# Mutational analysis of a minibinder against shikimate kinase

The target was shikimate kinase from Actinomycetota.

Target sequence: MIVLVGFMGAGKTTVGRILARRLGVPFRDSDVVIEQRAGRPIRQIFAEEGEPAFRDLEHKVIADLLDGTDSVLALGGGAVQRADTRDLLKDVPVAYLRISYAEAMRRVGGDQGRPMLVRPDVAQLHAERDLVYAEAATVTVDAGTSPPEAIARDILTLLADAEAS

Starting binder sequence: QELDEEEKEALFEEALELLEYMENNDDDDDFSFDDILFFYEAMKRILGDEYGEEFEKLFREFLKKFQ

Here is the predicted structure of the unmutated complex.
Amino acid sequence: MIVLVGFMGAGKTTVGRILARRLGVPFRDSDVVIEQRAGRPIRQIFAEEGEPAFRDLEHKVIADLLDGTDSVLALGGGAVQRADTRDLLKDVPVAYLRISYAEAMRRVGGDQGRPMLVRPDVAQLHAERDLVYAEAATVTVDAGTSPPEAIARDILTLLADAEAS
Amino acid sequence: QELDEEEKEALFEEALELLEYMENNDDDDDFSFDDILFFYEAMKRILGDEYGEEFEKLFREFLKKFQ
Repeated sequence: MIVLVGFMGAGKTTVGRILARRLGVPFRDSDVVIEQRAGRPIRQIFAEEGEPAFRDLEHKVIADLLDGTDSVLALGGGAVQRADTRDLLKDVPVAYLRISYAEAMRRVGGDQGRPMLVRPDVAQLHAERDLVYAEAATVTVDAGTSPPEAIARDILTLLADAEAS
Repeated sequence: QELDEEEKEALFEEALELLEYMENNDDDDDFSFDDILFFYEAMKRILGDEYGEEFEKLFREFLKKFQ
């Protein structure tokens, strides 16, 4: 089991599929499983029932996936913001795919002069998330400039080194 | 609050346009809806409690348009 966490634009799905292929295990995305289990898109769950209902379902889905078949599991960017969901990860290898705010915003098209994206309070929210991801993680890799294949190799190397310690 | 009503409306419109852009460009699966919720949380911080509830109502109505 390897869990991937990180901010948007970090490439959790792309890297996760490479890792899963290399390890001969399934790739899982918690958001996909949430939608399958609810029978609705997450945006509909949020629109109809609000964020707390979505986060409760997210917690339950992640718990079940961690208790299931060995896999590479990518979590949604906000999943680890909730402490009880972080607690589920305490005995699991977690890789934080770290990306700077500036690079993430460039990847989502944020270099188009969008005033919201240049606000210090928005960058501070990213900085707060960075600390939470780092605390939840077993290893941290730089996902900002490296190709996905290199990131996947680095994750495996770092997890092997952490296990030997 | 540091923003007047016109500035708040402009940021609200920018947030919705960005969410729509990310939704339409999620073919590569590098983004999840939970990543988009980062901007929802950012707007809640910018607007504060008074405008946060109005934003949430409008945001949830926006999401219903993309069912």

All structures and effects on binding were predicted computationally, and none was measured.

## Aromatic residues of helix 2

The first design changed F to L at binder position 33, where the ring had rested against target I42, R43 and F46. The mutation seemed inconsequential for predicted binding, and the starting sequence remained the current lead. L33 still met target I42 and R43 but no longer F46, suggesting that a smaller hydrophobic side chain sufficed here.

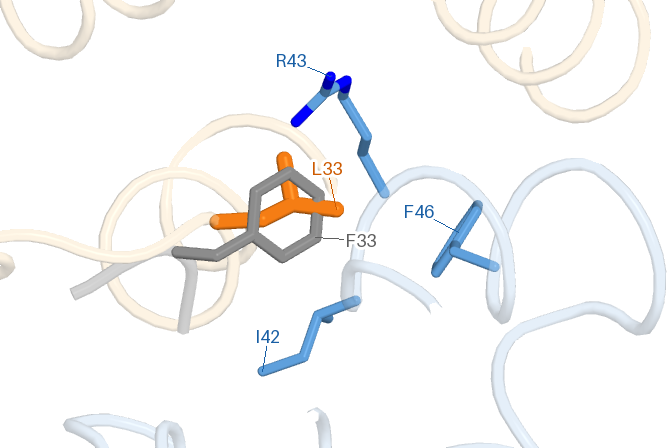
F to L at position 33 beside target I42, R43 and F46, with the old side chain gray, the new one orange and target residues blue. Each close-up shows one of several predicted models, with close polar atoms joined by dashes; only those that persist from model to model count as bonds in the text.

Next, F to W at position 33 was paired with F to L at position 38, whose ring had lain among target F7, M8, Y101, V122, L125, H126 and R129. When both entered the current lead, predicted binding declined, and they were dropped. The complex could not be modelled reliably, so contacts offered no explanation.

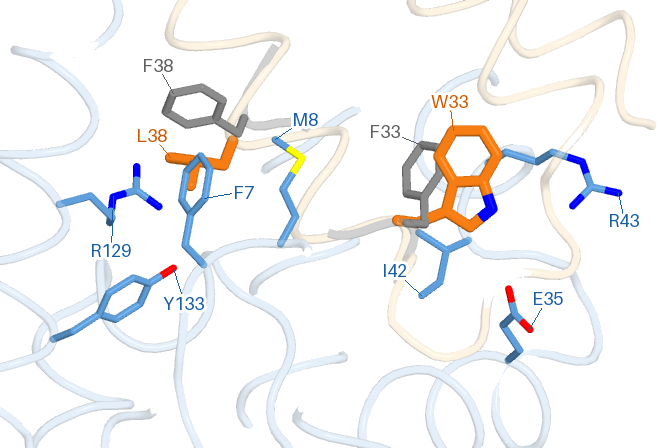
F to W at position 33 and F to L at position 38, with target F7, M8, I42, R43 and R129.

## Helix 1

Y to F at position 21 was combined with E to Q at position 23. The tyrosine had contacted target G109, and the glutamate had formed a salt bridge with target R43. This variant showed essentially unchanged predicted binding and was not kept. F21 only grazed target R114, and Q23 target R43, so neither original contact appeared essential.

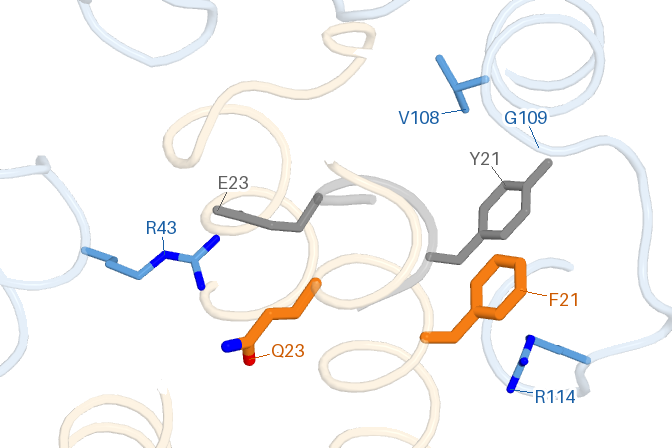
Y to F at position 21 and E to Q at position 23, with target R43, V108, G109 and R114.

E to D at position 14 shortened a residue that touched target R114, P115 and M116 and hydrogen-bonded to the M116 backbone. The mutation appeared neutral for computed binding, and the current lead stood. D14 kept the hydrogen bond and traded target P115 for L117, which probably made the two acids interchangeable.

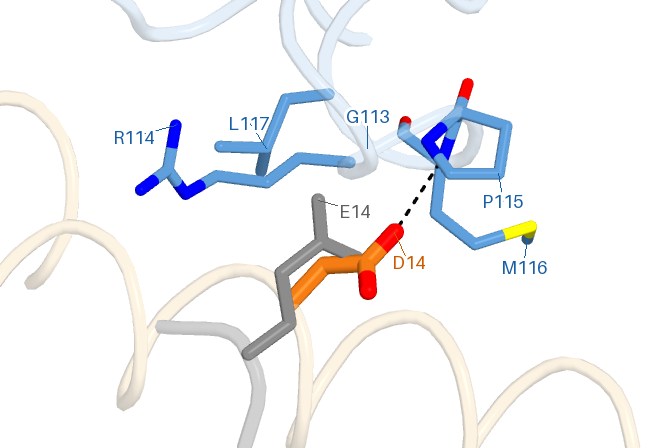
E to D at position 14, with target R114, P115, M116 and L117.

E to L at position 23 replaced the salt-bridge partner of target R43 with a hydrocarbon side chain. When it was introduced, predicted binding improved, and this design became the current lead. L23 made no lasting target contact, although binder F39 now reached target V122. Glutamine had also removed the charge without benefit, so leucine's hydrophobicity or helix preference may have mattered; the contacts did not settle this.

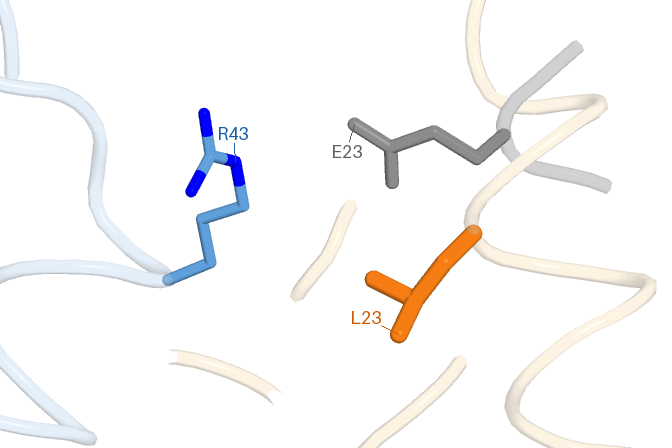
E to L at position 23, with target R43.

## Helix 2, the preceding loop and the flanking helices

F to Q at position 33 was tested with Y to V at position 40. Both helix 2 rings had touched target F46, and F33 also target I42 and R43. The variant showed far poorer predicted binding and was discarded. Q33 kept target I42 and hydrogen-bonded to R43, while V40 had no stable partner. Uncovering target F46 at both positions was a plausible cause, though the mutations were not separated.

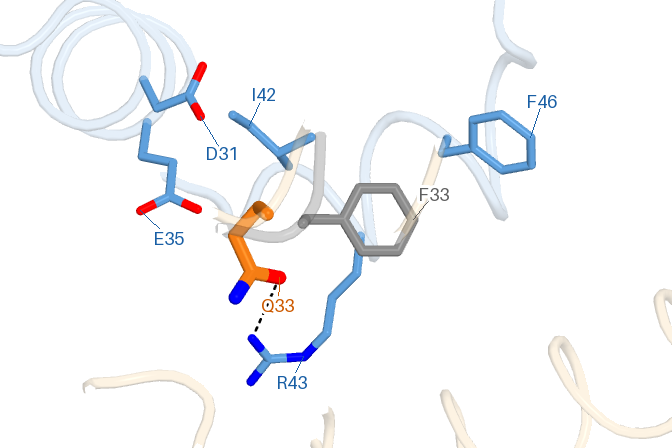
F to Q at position 33, with target I42, R43 and F46.

D to G at position 30 removed a loop side chain that lay against target G11. This seemed to matter little for predicted binding and was not adopted. G30 held no persistent target contact, implying that the aspartate contributed little.

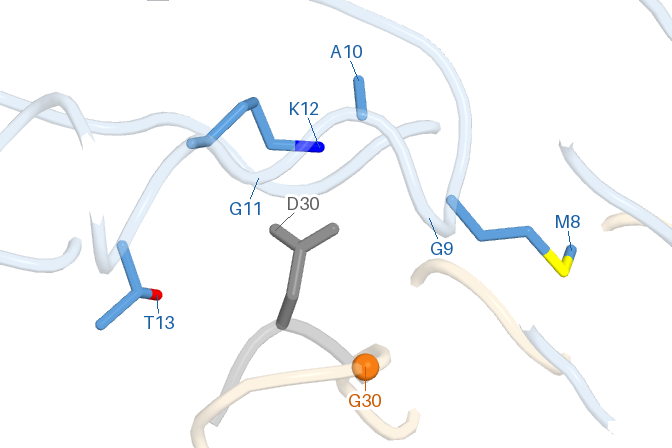
D to G at position 30, with target residues M8 to T13.

E to Y at position 17, in helix 1, accompanied M to A at position 43, in helix 2. The glutamate had only brushed target R114, and the methionine had rested on target M116. With both in place, predicted binding improved, and the pair joined the current lead. Y17 lay against target R114 and hydrogen-bonded to it. A43 scarcely reached target M116, which binder L11 now contacted. Tyrosine suits arginine by offering both a flat ring and a hydroxyl, but either mutation could have produced the gain.

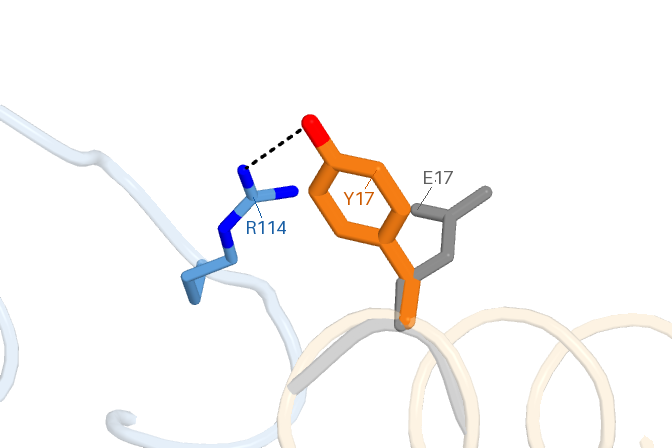
E to Y at position 17, with target R114.

R to L at position 60 altered a helix 3 residue that touched target F46 and A47 and hydrogen-bonded to their backbone. The variant showed poorer computed binding and was set aside. L60 retained only the contact with target F46. The likely cost was the hydrogen bonds, which a leucine side chain cannot donate.

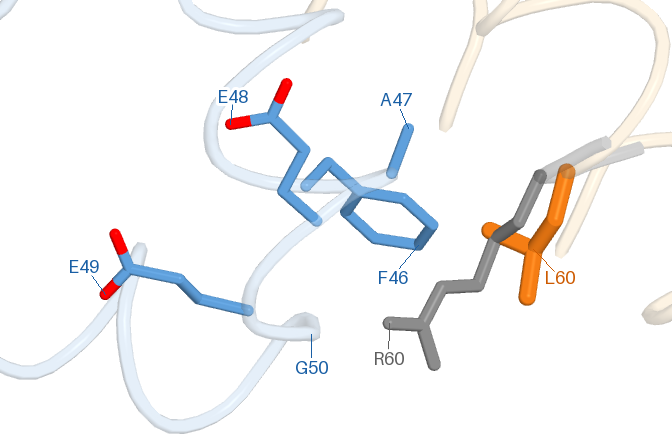
R to L at position 60, with target residues F46 to G50.

D to Q at position 30 was joined by F to E at position 33. The aspartate had touched target G11 and hydrogen-bonded to T14, while the ring had covered target I42, R43 and F46. The pair appeared strongly unfavorable to predicted binding and was rejected. Q30 lost its hold on the target. E33 formed a salt bridge with target R43 but left F46 and sat near target E35, suggesting charge repulsion on top of lost hydrophobic contact.

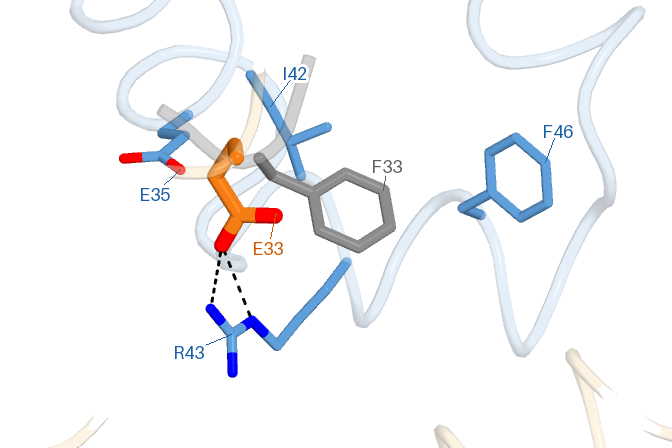
F to E at position 33, with target E35, I42, R43 and F46.

M to F at position 22, in helix 1, came with R to H at position 45, in helix 2. The methionine had skimmed target M8, and the arginine had formed a salt bridge with target E128. When both were introduced, predicted binding held steady, and the current lead was retained. F22 met target V108 and H45 met target L125, perhaps offsetting the lost salt bridge.

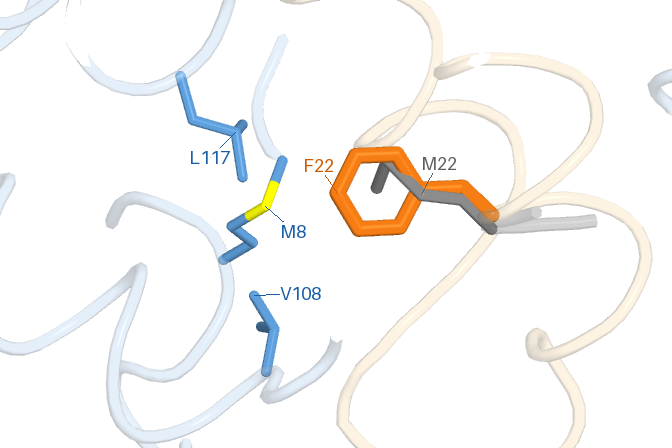
M to F at position 22, with target M8, V108 and L117.

## The first turns of helix 2

F to E at position 33 was then made alone, again replacing the ring on target I42, R43 and F46. This variant showed much poorer predicted binding and was not kept. As before, E33 paired with target R43, lost F46 and approached target E35. The mutation was therefore sufficient for a large loss. Since leucine had given up target F46 without penalty, the likelier problem was placing a charge on a hydrophobic patch beside another acid.

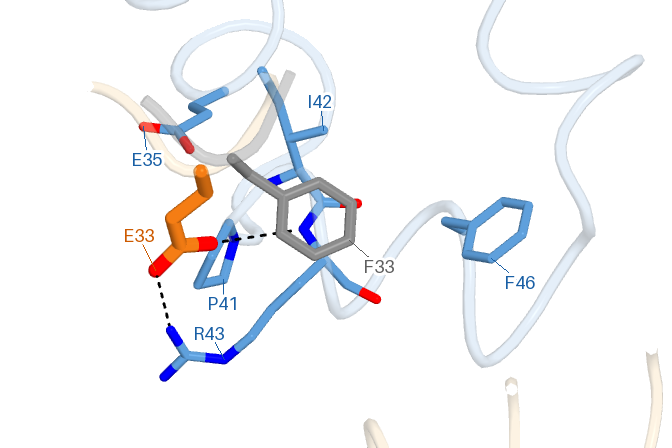
F to E at position 33, with target E35, P41, I42, R43 and F46.

D to K at position 34 reversed a charge lying near target D31 and E58. The aspartate had formed a salt bridge with target R55, touched G76 and hydrogen-bonded to the G78 backbone. The reversal seemed highly unfavorable to predicted binding and was dropped. K34 formed salt bridges with both target acids and a hydrogen bond to the target G77 backbone, but lay close to target R55. That arginine and the glycine loop's backbone may favor a compact anion despite the nearby acids.

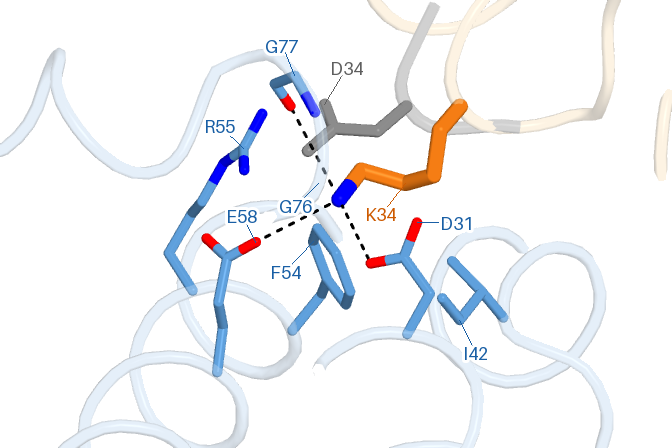
D to K at position 34, with target D31, F54, R55, E58, G76 and G77.

F to D at position 39 was combined with Q to D at position 67, the binder's C terminus. The ring had nestled among target M8, M105, L117 and V122, whereas the glutamine had hardly reached target R43. When these entered the current lead, predicted binding fell sharply, and neither was retained. D39 touched target M116 and L117 and paired with R114, while D67 paired with target R43. The new salt bridges apparently could not replace the ring's hydrophobic burial, although neither mutation was tested alone.

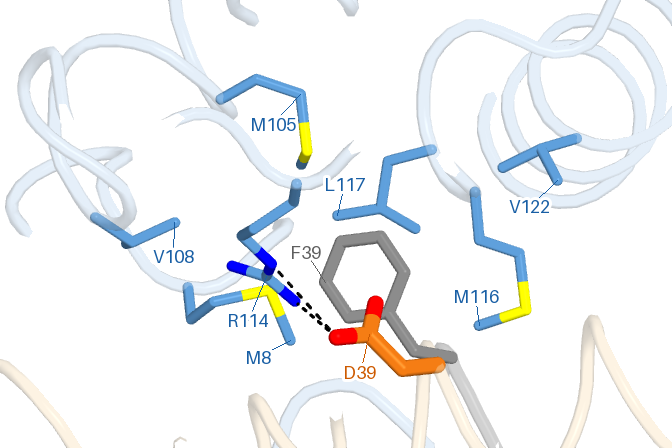
F to D at position 39, with target M8, M105, R114, M116, L117 and V122.

D to L at position 29, a loop residue salt-bridged to target R17, was paired with F to L at position 38, which had contacted target F7, M8, V122, L125, H126 and R129. The variant showed weaker predicted binding and was discarded. L29 met target V108 instead, and L38 kept only target F7, L125 and R129. An underfilled pocket would fit both designs containing L38, but the lost salt bridge could also have contributed.

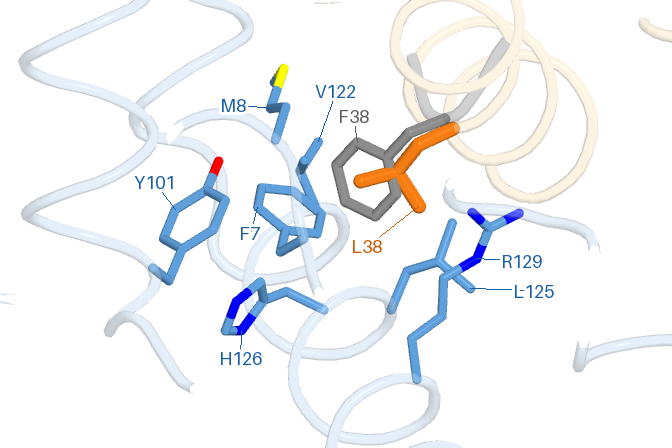
F to L at position 38, with target F7, M8, V122, L125, H126 and R129.

D to S at position 30 was tested with F to L at position 39. The aspartate had engaged target G11 and T14, and the ring target M8, M105, L117 and V122. Together they appeared unfavorable to computed binding, leaving the current lead in place. S30 only grazed target R107, and L39 kept just target L117. Because glycine had been tolerated at position 30, the smaller side chain at position 39 was the more probable cause.

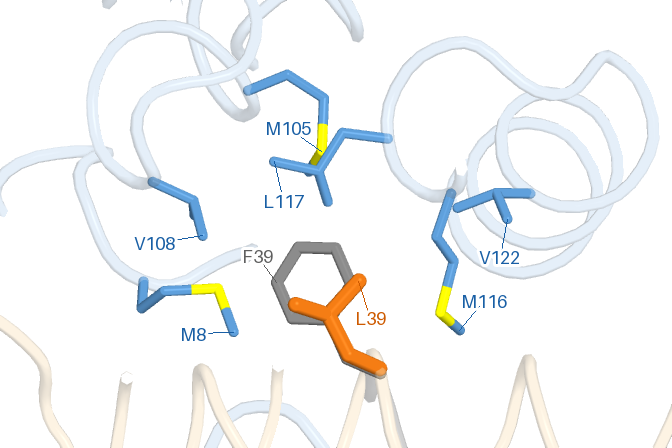
F to L at position 39, with target M8, M105, L117 and V122.

## The margins of the interface

Y to L at position 40, which had leaned on target F46, came with L to Q at position 58, a helix 3 residue without a regular target partner. When both were introduced, predicted binding improved, and this design became the current lead. L40 still touched target F46, as binder E56 now did, while Q58 stayed clear of the target. Leucine preserved a contact that valine had lost, which may have helped, but the gain could not be assigned to either mutation.

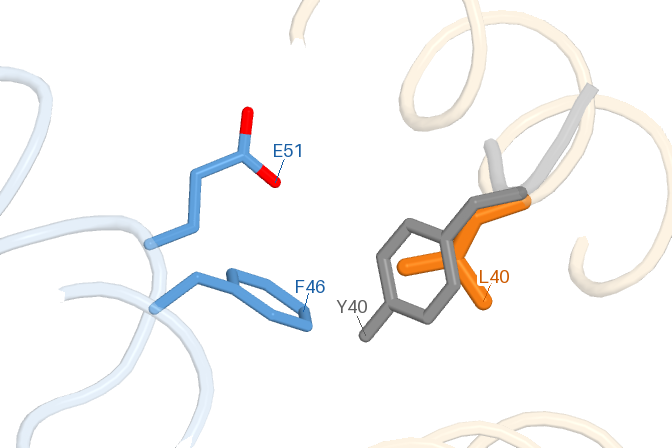
Y to L at position 40, with target F46 and E51.

L to M at position 16 changed a helix 1 residue with no sustained target contact. The variant showed about the same predicted binding and was not adopted. Binder M16 likewise did not engage the target, consistent with a conservative exchange outside the interface.

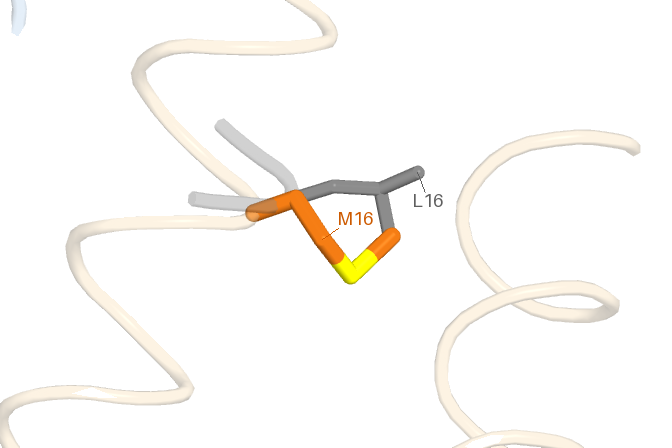
L to M at position 16, with no target residue near enough to be drawn.

## The interface as a whole

The best design carried E to Y at position 17, E to L at position 23, Y to L at position 40, M to A at position 43 and L to Q at position 58. Its predicted binding was far better than that of the starting binder, and its interface was modelled with confidence.

Final binder sequence: QELDEEEKEALFEEALYLLEYMLNNDDDDDFSFDDILFFLEAAKRILGDEYGEEFEKQFREFLKKFQ

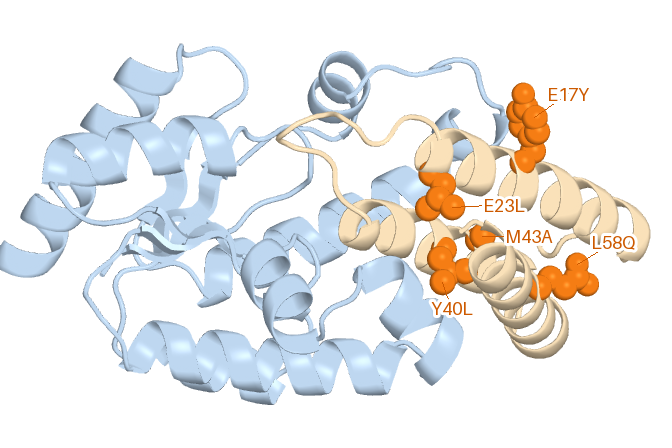
The final complex, with the target pale blue, the binder pale orange and side chains that differ from the start as orange spheres.

The predictions favored an interface carried by binder helix 2. Position 33 needed a hydrophobic side chain, F or L, against target I42 and R43. Position 34 favored aspartate facing target R55 and the G78 backbone. Phenylalanine appeared preferable at positions 38 and 39, in the pockets around target M8 and V122, although that evidence came from paired mutations. In helix 3, arginine was favored at position 60, where it bonded to the backbone of target F46 and A47.

Predicted gains arose around this core, from binder L23, Y17 with A43, and L40 with Q58. They were not clearly due to new direct contacts, since even Y17 was not among the contacting residues in the final model. The predictions argued against glutamate at position 33, lysine at position 34 and leucine at position 60, and probably against shrinking binder F38 or F39. Designs that gained salt bridges at the expense of hydrophobic core contacts were consistently predicted to bind much more weakly.